# Editing an antibody against a bacterial cupin

Our target was a bacterial protein containing a cupin type-2 domain, and our binder was an antibody Fv. Every structure and binding effect you will meet here was computed, not measured.

The target sequence: MDVTNYFPGDEMNLIDLGDGIKRKVTAYSDNLMCVEVHFEEGAVGALHSHPHEQITYILSGRFEFNIGGTKKILSAGDSTYKQPNIEHGAVCLEPGVLLDIFTPSRADFL

The starting heavy and light chains: VH: EVQLVESGGGLVQPKGSLKLSCATSGFTFSDYIMHWVRQAPGKDLEWVARIQVKSQNYATYYAASVKDRITISRDDSQSMLYLEMNSLRSEDTAMYYCVREDDIPDVAVLDFWGQGTTLTVSS VL: EIQMTQTTSSLSASLGDRVTISCRASQDVRKQVNWYQQQPDGAVKLLIYYTHRLHSGVPSRFSGSGSGTDYSLTITNLEQEDIATYFCQQHYDLLLTFGGGTKLEIK

Structure prediction before any mutation:
Amino acid sequence: MDVTNYFPGDEMNLIDLGDGIKRKVTAYSDNLMCVEVHFEEGAVGALHSHPHEQITYILSGRFEFNIGGTKKILSAGDSTYKQPNIEHGAVCLEPGVLLDIFTPSRADFL
Amino acid sequence: EVQLVESGGGLVQPKGSLKLSCATSGFTFSDYIMHWVRQAPGKDLEWVARIQVKSQNYATYYAASVKDRITISRDDSQSMLYLEMNSLRSEDTAMYYCVREDDIPDVAVLDFWGQGTTLTVSS
Amino acid sequence: EIQMTQTTSSLSASLGDRVTISCRASQDVRKQVNWYQQQPDGAVKLLIYYTHRLHSGVPSRFSGSGSGTDYSLTITNLEQEDIATYFCQQHYDLLLTFGGGTKLEIK
């Protein structure tokens, strides 16, 4: 099977999810996915859970994260880790971009 | 078909104890966060408790009004949810609903509710 | 804890009407508000989640809106089956709270 190693950013689609959020899958395999999530001020990643482990790295902006009921305000250069099925969400306080990394891949994003 | 069937309600004396059960079928119970919600006669819906899945060590959360008197638990092998209530008060008289939390991708919701079981604490 | 307030406890309307049910949160809940319908027999189902999104199978005559602390549910072209009590609920916090409910009756 051929493996895709290069994902030029201008060839990947930025999808409007509504409510001030856009998403672009930047690279992936079956077991790993990297996603840009673009937030307008005040946009909300609602509280939810999923079996995928997730790291979020904040590329820009300022966000209030809620992970397992603990809230913290984070900004560019900060990261979060979410265990499988932990409830989490985020509120965009200043417009910005998150990098979300999932294992395994979010097949529902493709 | 998703089914949630509550049982174990009835008439209890004040300061008594009761254990409610919820038998579930039609879904993989161990994958879902579960809740109890109650409603006193003619009153508001009141969230009571939630219990996490195994990967979150079955962490429990309680409304302040019932903390320390109530224990939520689950048996994934039997697909059963439980609510153990102690030191019952007249304010605990209510219909008790077993409720499933699901994810509509990236939004948590209370998507399925049982028909409820009634607990009456004599005054 | 976050209080959800539905100041109108009951509402009378005619078939075919438009009705709006209000819900106010004690703090900004960032649009994480759900709406539930409770039938007279006690059965409860989800109608709307995340302020404005319709749950599967819910008629398009139902809609939701709001932001910050103020939220509403609107029913257009009211039908007999819409006789029920409607509850808002916040999921901004892991400690969930519901509004007091608004009972809808037909004149």

Numbering ran sequentially along each chain, not by an antibody scheme. The site was mostly loops, including target A46 to H50 and Q83 to E87, with strand residues such as V44 and V91 alongside. A script chose each round's edits and applied them to the best design so far, the parent.

## Round 1: light R30Y

The predicted outcome of light R30Y was a gain in binding. In CDR-L1, arginine had rested against target V44 and V91, and tyrosine did the same. An aromatic ring plausibly suited those greasy valines better than a flexible, charged side chain. Although light Y50 lost its hydrogen bond to the target V44 backbone, this design became the parent.

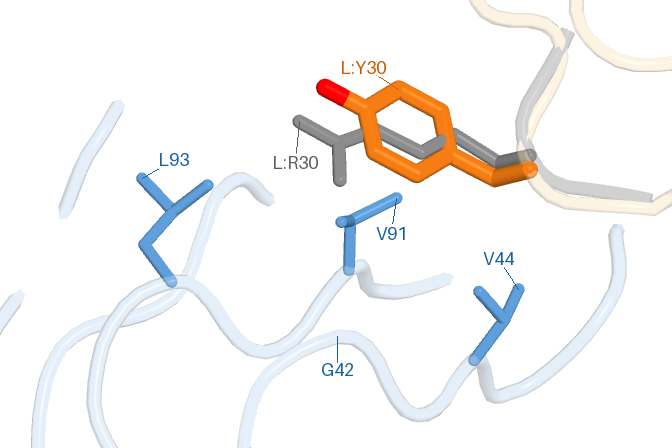
Light R30Y beside target V44 and V91, with the old side chain gray, the new one orange and target residues blue. Only one of the repeated predictions is pictured each time, with dashes for its possible hydrogen bonds; the description keeps to bonds found in a majority of the models.

## Round 2: heavy A108M and light H91F

Our model suggested that heavy A108M with light H91F severely hindered recognition. Heavy A108, in CDR-H3, had made a backbone-to-backbone hydrogen bond with target L47, while light H91, in CDR-L3, grazed target L47 and E87. Larger side chains may have crowded this spot, but the variant had no reliable pose to inspect. We kept the parent.

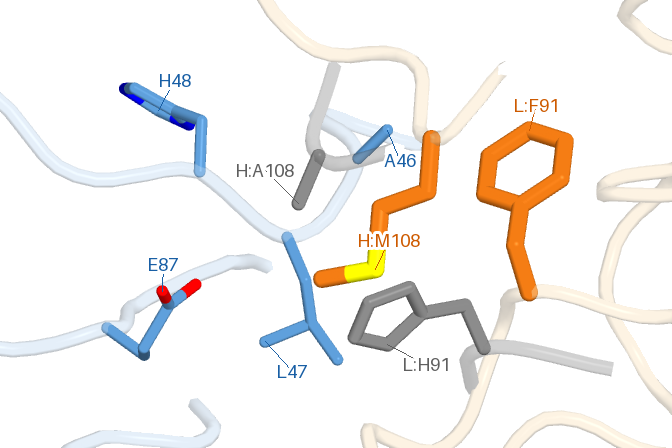
Heavy A108M and light H91F near target A46, L47, H48 and E87.

## Round 3: heavy V53K, light Y50L and light L94V

When it came to heavy V53K, light Y50L and light L94V, predicted binding got far worse. Heavy V53 had leaned on target N85, light Y50 on target D19 and A46, and light L94 on target G68, G69 and E87. Adding a charge while shrinking the other side chains could have loosened all these patches. No trustworthy pose emerged, and the edits were dropped.

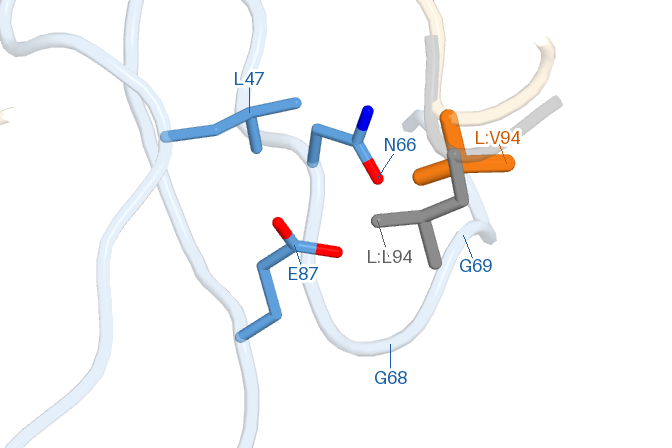
Light L94V near target G68, G69 and E87.

## Round 4: heavy Q52E, light K31T and light L94Y

The computed outcome of heavy Q52E, light K31T and light L94Y was a large loss of binding. Heavy Q52, in CDR-H2, had hydrogen-bonded to the target N85 backbone, and glutamate lacks its donor group. Light K31 had no steady contact, while tyrosine may have been too bulky for light L94's place against target G68 and G69. With the pose uncertain, we could not apportion blame, and the parent stayed.

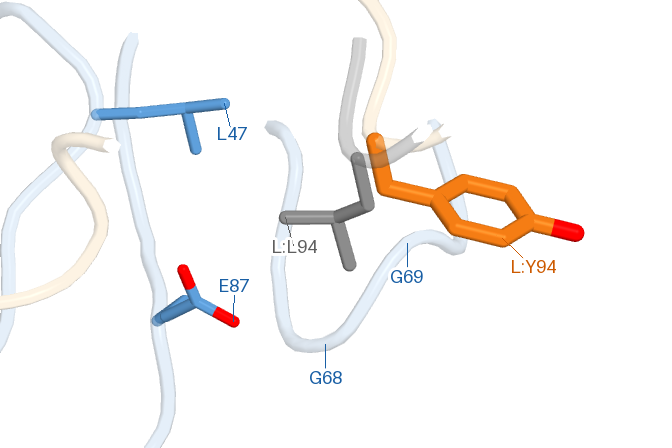
Light L94Y, laid onto the parent's pose, near target G68, G69 and E87.

## Round 5: light Y30R and light L94I

Our model suggested that light Y30R with light L94I hindered recognition. The restored arginine still touched target V44 and V91. Isoleucine kept leucine's packing on target G68 and G69 but no longer reached E87. Elsewhere, heavy D106 was no longer close to the like charge of target D108. Undoing round 1 might alone have explained the decline, so isoleucine's effect remained unclear. Neither edit was kept.

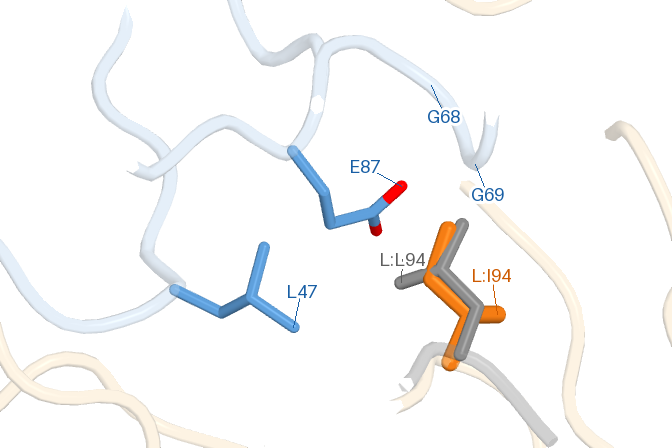
Light L94I near target L47, G68, G69 and E87.

## Round 6: light H91F

With light H91F on its own, predicted binding got far worse. Histidine had only brushed target L47 and E87, and the variant could not be placed with confidence. Those faint contacts did not explain so large a drop, but heavy A108M was evidently not needed to produce a result like round 2's. The parent stood.

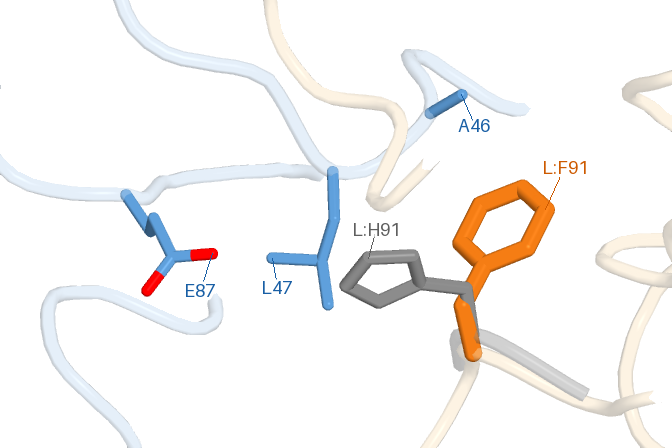
Light H91F, laid onto the parent's pose, near target A46, L47 and E87.

## Round 7: heavy D106T

The predicted outcome of heavy D106T was a steep loss of binding. This CDR-H3 aspartate had packed against and hydrogen-bonded to target H48, and formed a salt bridge with target R106. Threonine gave no dependable pose. Giving up the salt bridge probably cost more than was saved by removing repulsion from target D108, and aspartate stayed.

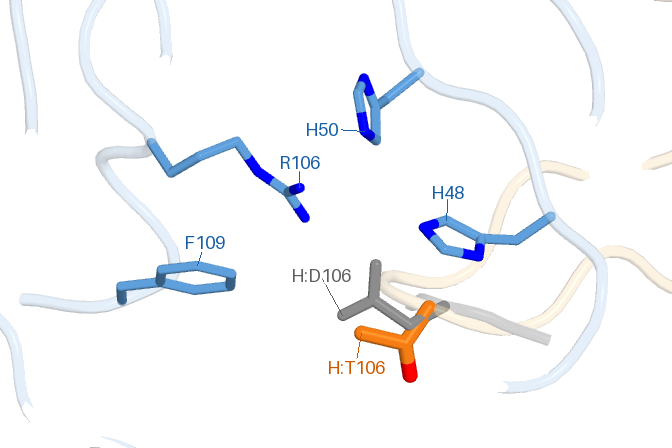
Heavy D106T near target H48, H50, R106 and F109.

## Round 8: light Y30D

Our model suggested that light Y30D badly hindered recognition. Tyrosine had covered target V44 and V91, whereas aspartate left the docking uncertain. Short and charged, it offers little to such a surface, while even arginine has a hydrocarbon stem to lay there. That reading fitted all three residues tried, and we kept tyrosine.

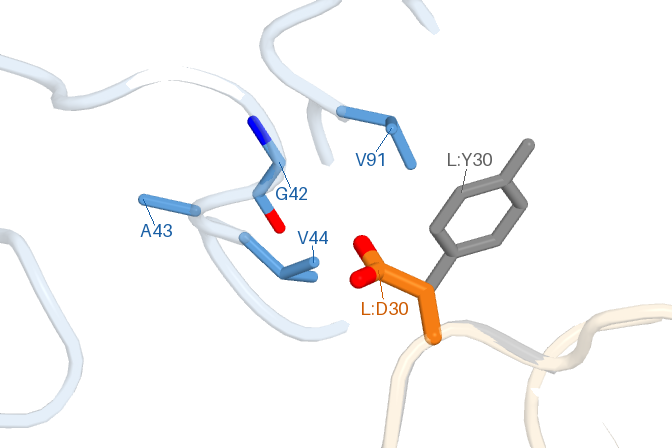
Light Y30D, laid onto the parent's pose, near target V44 and V91.

## Round 9: light H52K

As for light H52K, modelled binding got far worse. In CDR-L2, histidine had both packed against and hydrogen-bonded to target D19. You might expect lysine to suit an aspartate, yet no convincing pose appeared. The ring's shape and bonding geometry may have mattered more than charge, and histidine remained.

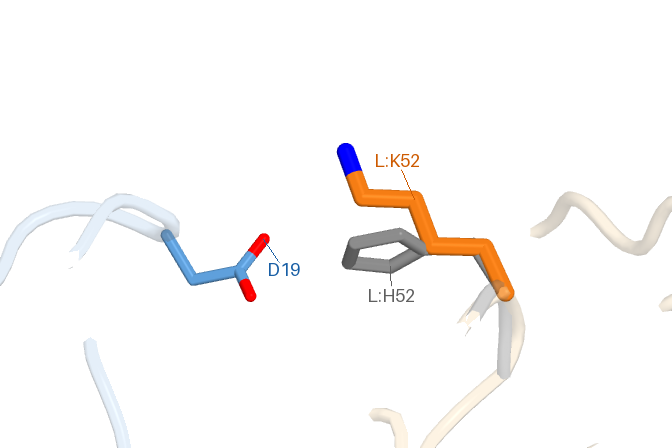
Light H52K, laid onto the parent's pose, beside target D19.

## Round 10: heavy V107L and heavy A108T

The computed outcome of heavy V107L with heavy A108T was a major loss of binding. Heavy V107 had sat against target A46, and heavy A108 had paired its backbone with target L47. Such pairing needs a close approach, which either larger residue might have obstructed. The pose was too uncertain to tell, and both edits were discarded.

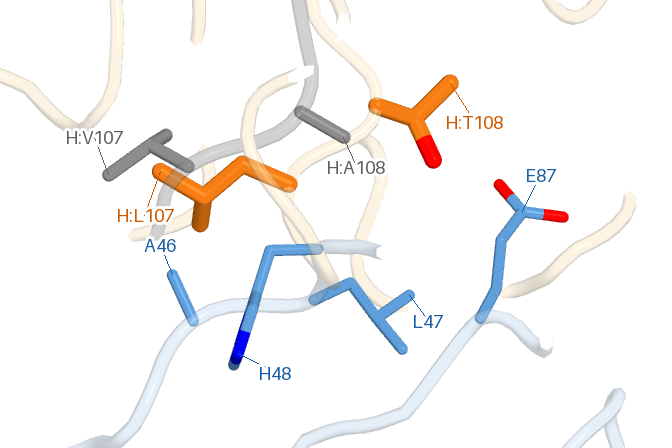
Heavy V107L and A108T, laid onto the parent's pose, near target A46, L47 and H48.

## Round 11: heavy Q52D and light R53K

Our model suggested that heavy Q52D with light R53K greatly hindered recognition, so the parent stayed. Heavy Q52 had bonded to the target N85 backbone, and light R53 had formed a salt bridge with target D19. As in round 4, an acid replaced a donor near target E87, while lysine kept arginine's charge but not its reach. Without a credible pose, either remained suspect.

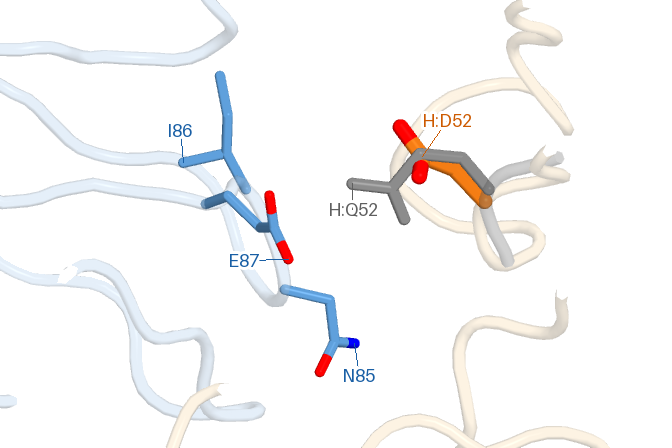
Heavy Q52D near target N85, I86 and E87.

## Round 12: heavy D103E and light Y92I

When it came to heavy D103E with light Y92I, predicted binding fell sharply. Heavy D103 had only skimmed target H48 and S49. Light Y92 had hydrogen-bonded to target E64 and lain against K71, using a hydroxyl and ring that isoleucine lacks. That was a plausible cause, but it was not isolated and the pose was unresolved. We kept neither edit.

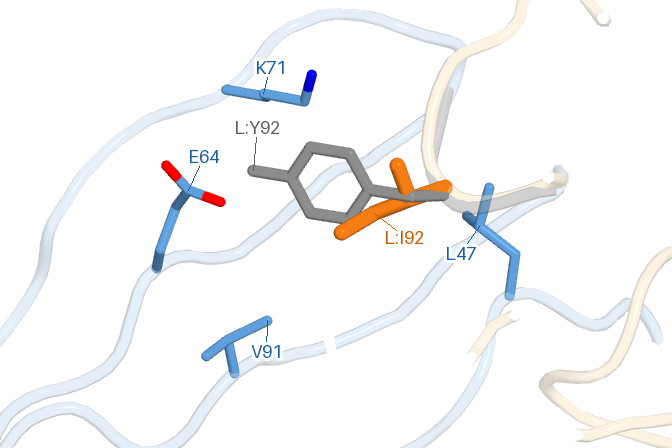
Light Y92I, laid onto the parent's pose, near target E64 and K71.

## Round 13: heavy E101Q and light H91F

The predicted outcome of heavy E101Q with light H91F was a gain in binding. In CDR-H3, heavy E101 had sat close to target E87, acid facing acid, and glutamine turned that into a hydrogen bond. Heavy D103 also settled against target H48 and S49, hydrogen-bonding to the serine. Light F91, like histidine, only grazed target L47 and E87.

Compare round 6, which differed only in lacking heavy E101Q. Glutamine made the difference, probably by relieving repulsion, while phenylalanine's value beside it remained unknown. Both edits entered the new parent.

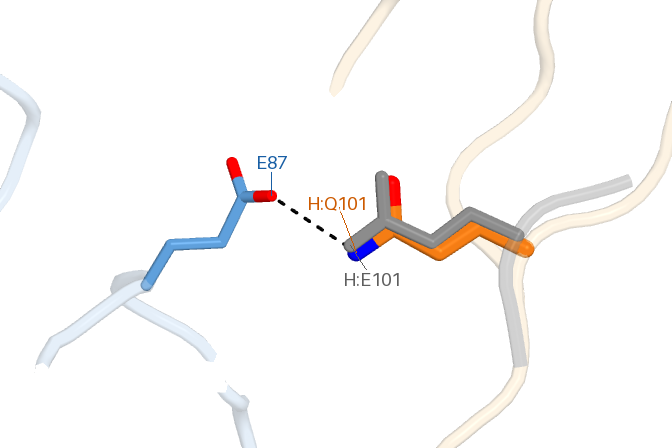
Heavy E101Q beside target E87.

## Round 14: light K31R

Our model suggested that light K31R did not appreciably affect recognition. Lysine, in CDR-L1, had made no lasting contact, while arginine formed a salt bridge with target D19. Light H52 and R53 already engaged that aspartate, so another partner perhaps added little. The edit was not carried forward.

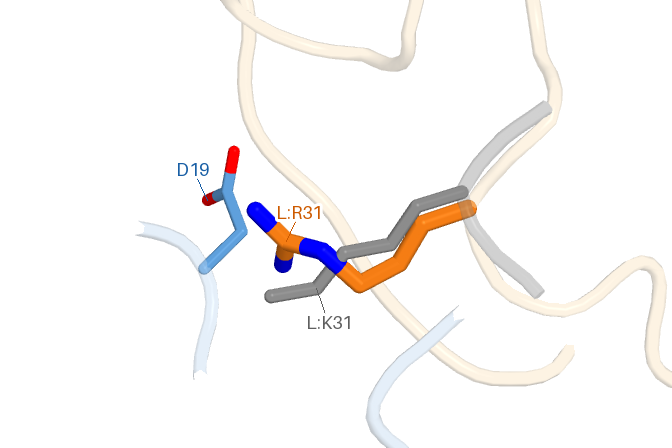
Light K31R beside target D19.

## Round 15: heavy D103N, heavy P105N and light L95R

With heavy D103N, heavy P105N and light L95R, predicted binding got far better. Heavy N103 preserved the packing on target H48 and S49 and the hydrogen bonds to S49's backbone and side chain. Heavy P105 had brushed target D108, but its replacement had no steady contact, and neither residue at light 95 had one. Nearby, heavy D106 gained a backbone hydrogen bond to target H48.

Removing proline may have let CDR-H3 relax, and a less negative binder may have suited this acid-rich site. No edit could claim the credit alone, and all three joined the parent.

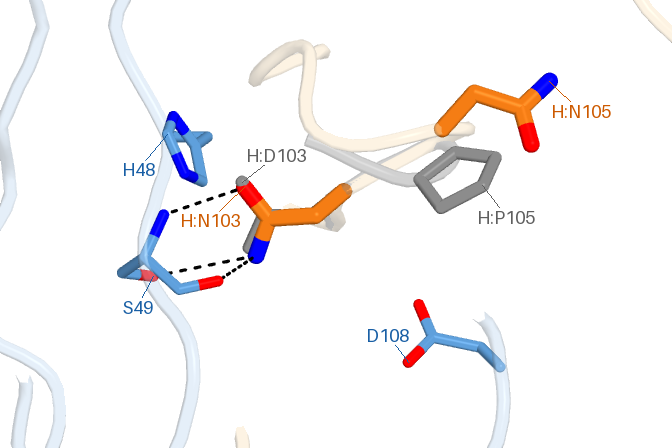
Heavy D103N and P105N near target H48, S49 and D108.

## Round 16: heavy N103Y, light R53Y and light D93Y

The computed outcome of heavy N103Y, light R53Y and light D93Y was a large loss of binding. Tyrosines replaced heavy N103's compact fit against target H48 and S49, light R53's salt bridge with target D19, and light D93's faint touch on target L47 and K71. Crowding or lost charge pairing could have been responsible, but no firm pose emerged. The parent was retained.

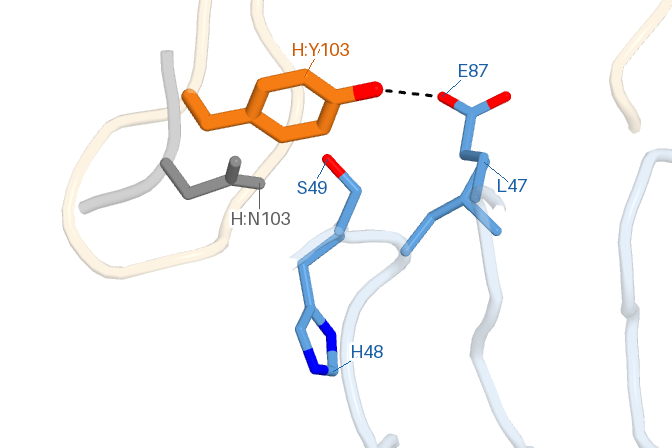
Heavy N103Y near target L47, H48, S49 and E87.

## Round 17: heavy V53Q

Our model suggested that heavy V53Q hindered recognition. Valine had packed on target N85, which glutamine hardly reached. Heavy Q52 traded its hydrogen bond to the target N85 backbone for one to E87. Heavy S55 gained packing on target N85 but lost its bond to the P84 backbone, and heavy Y61 lost its bond to the target G68 backbone. Valine may have held CDR-H2 in register, and it stayed.

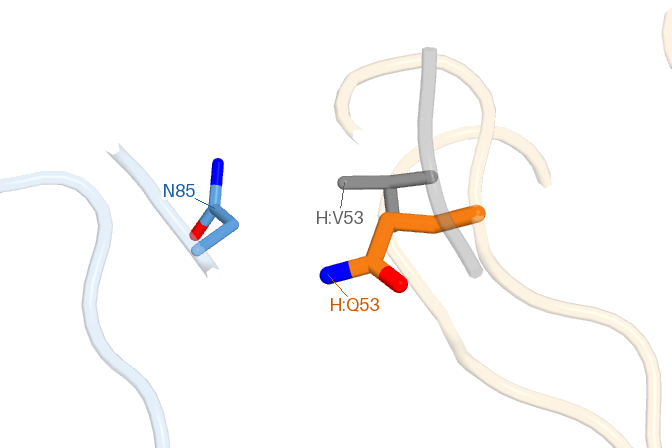
Heavy V53Q beside target N85.

## The resulting design

The best design came from round 15, carrying heavy E101Q, D103N and P105N with light R30Y, H91F and L95R. It was predicted to bind far better than the start, with a confidently modelled interface.

Its sequence: VH: EVQLVESGGGLVQPKGSLKLSCATSGFTFSDYIMHWVRQAPGKDLEWVARIQVKSQNYATYYAASVKDRITISRDDSQSMLYLEMNSLRSEDTAMYYCVRQDNINDVAVLDFWGQGTTLTVSS VL: EIQMTQTTSSLSASLGDRVTISCRASQDVYKQVNWYQQQPDGAVKLLIYYTHRLHSGVPSRFSGSGSGTDYSLTITNLEQEDIATYFCQQFYDLRLTFGGGTKLEIK

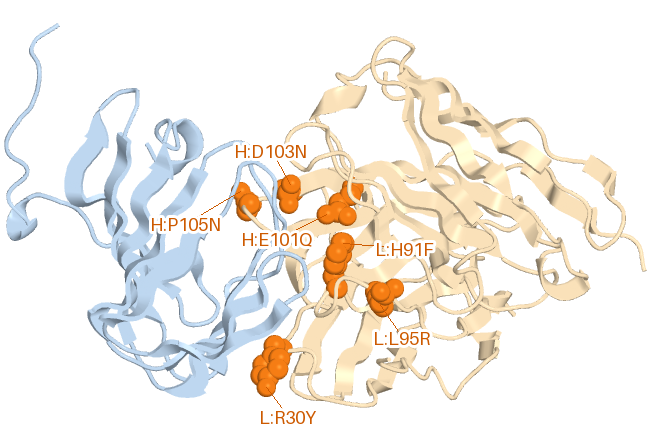
The final complex, with the target pale blue, the binder pale orange and side chains that differ from the start as orange spheres.

## What this target wanted

The predictions favored matching charge locally. Around target E87, that meant neutral glutamine at heavy 101, alongside the salt bridge from heavy R50. Target R106 called for the acid at heavy 106. Target D19 was well served by light H52 and R53, with no benefit from arginine at light 31.

They also favored an aromatic residue at light 30 over target V44 and V91, and compact valine at heavy 53 against target N85. Less certainly, since these were changed in groups, they favored asparagine at heavy 103 and 105, arginine at light 95, small residues at heavy 107 and 108, and keeping heavy Q52 and light Y50, Y92 and L94.

The things to avoid, by these predictions, were acids facing target E87 or the valine patch, lysine at light 52, phenylalanine at light 91 while heavy 101 remained acidic, and probably extra bulk where CDR-H3 met the target backbone.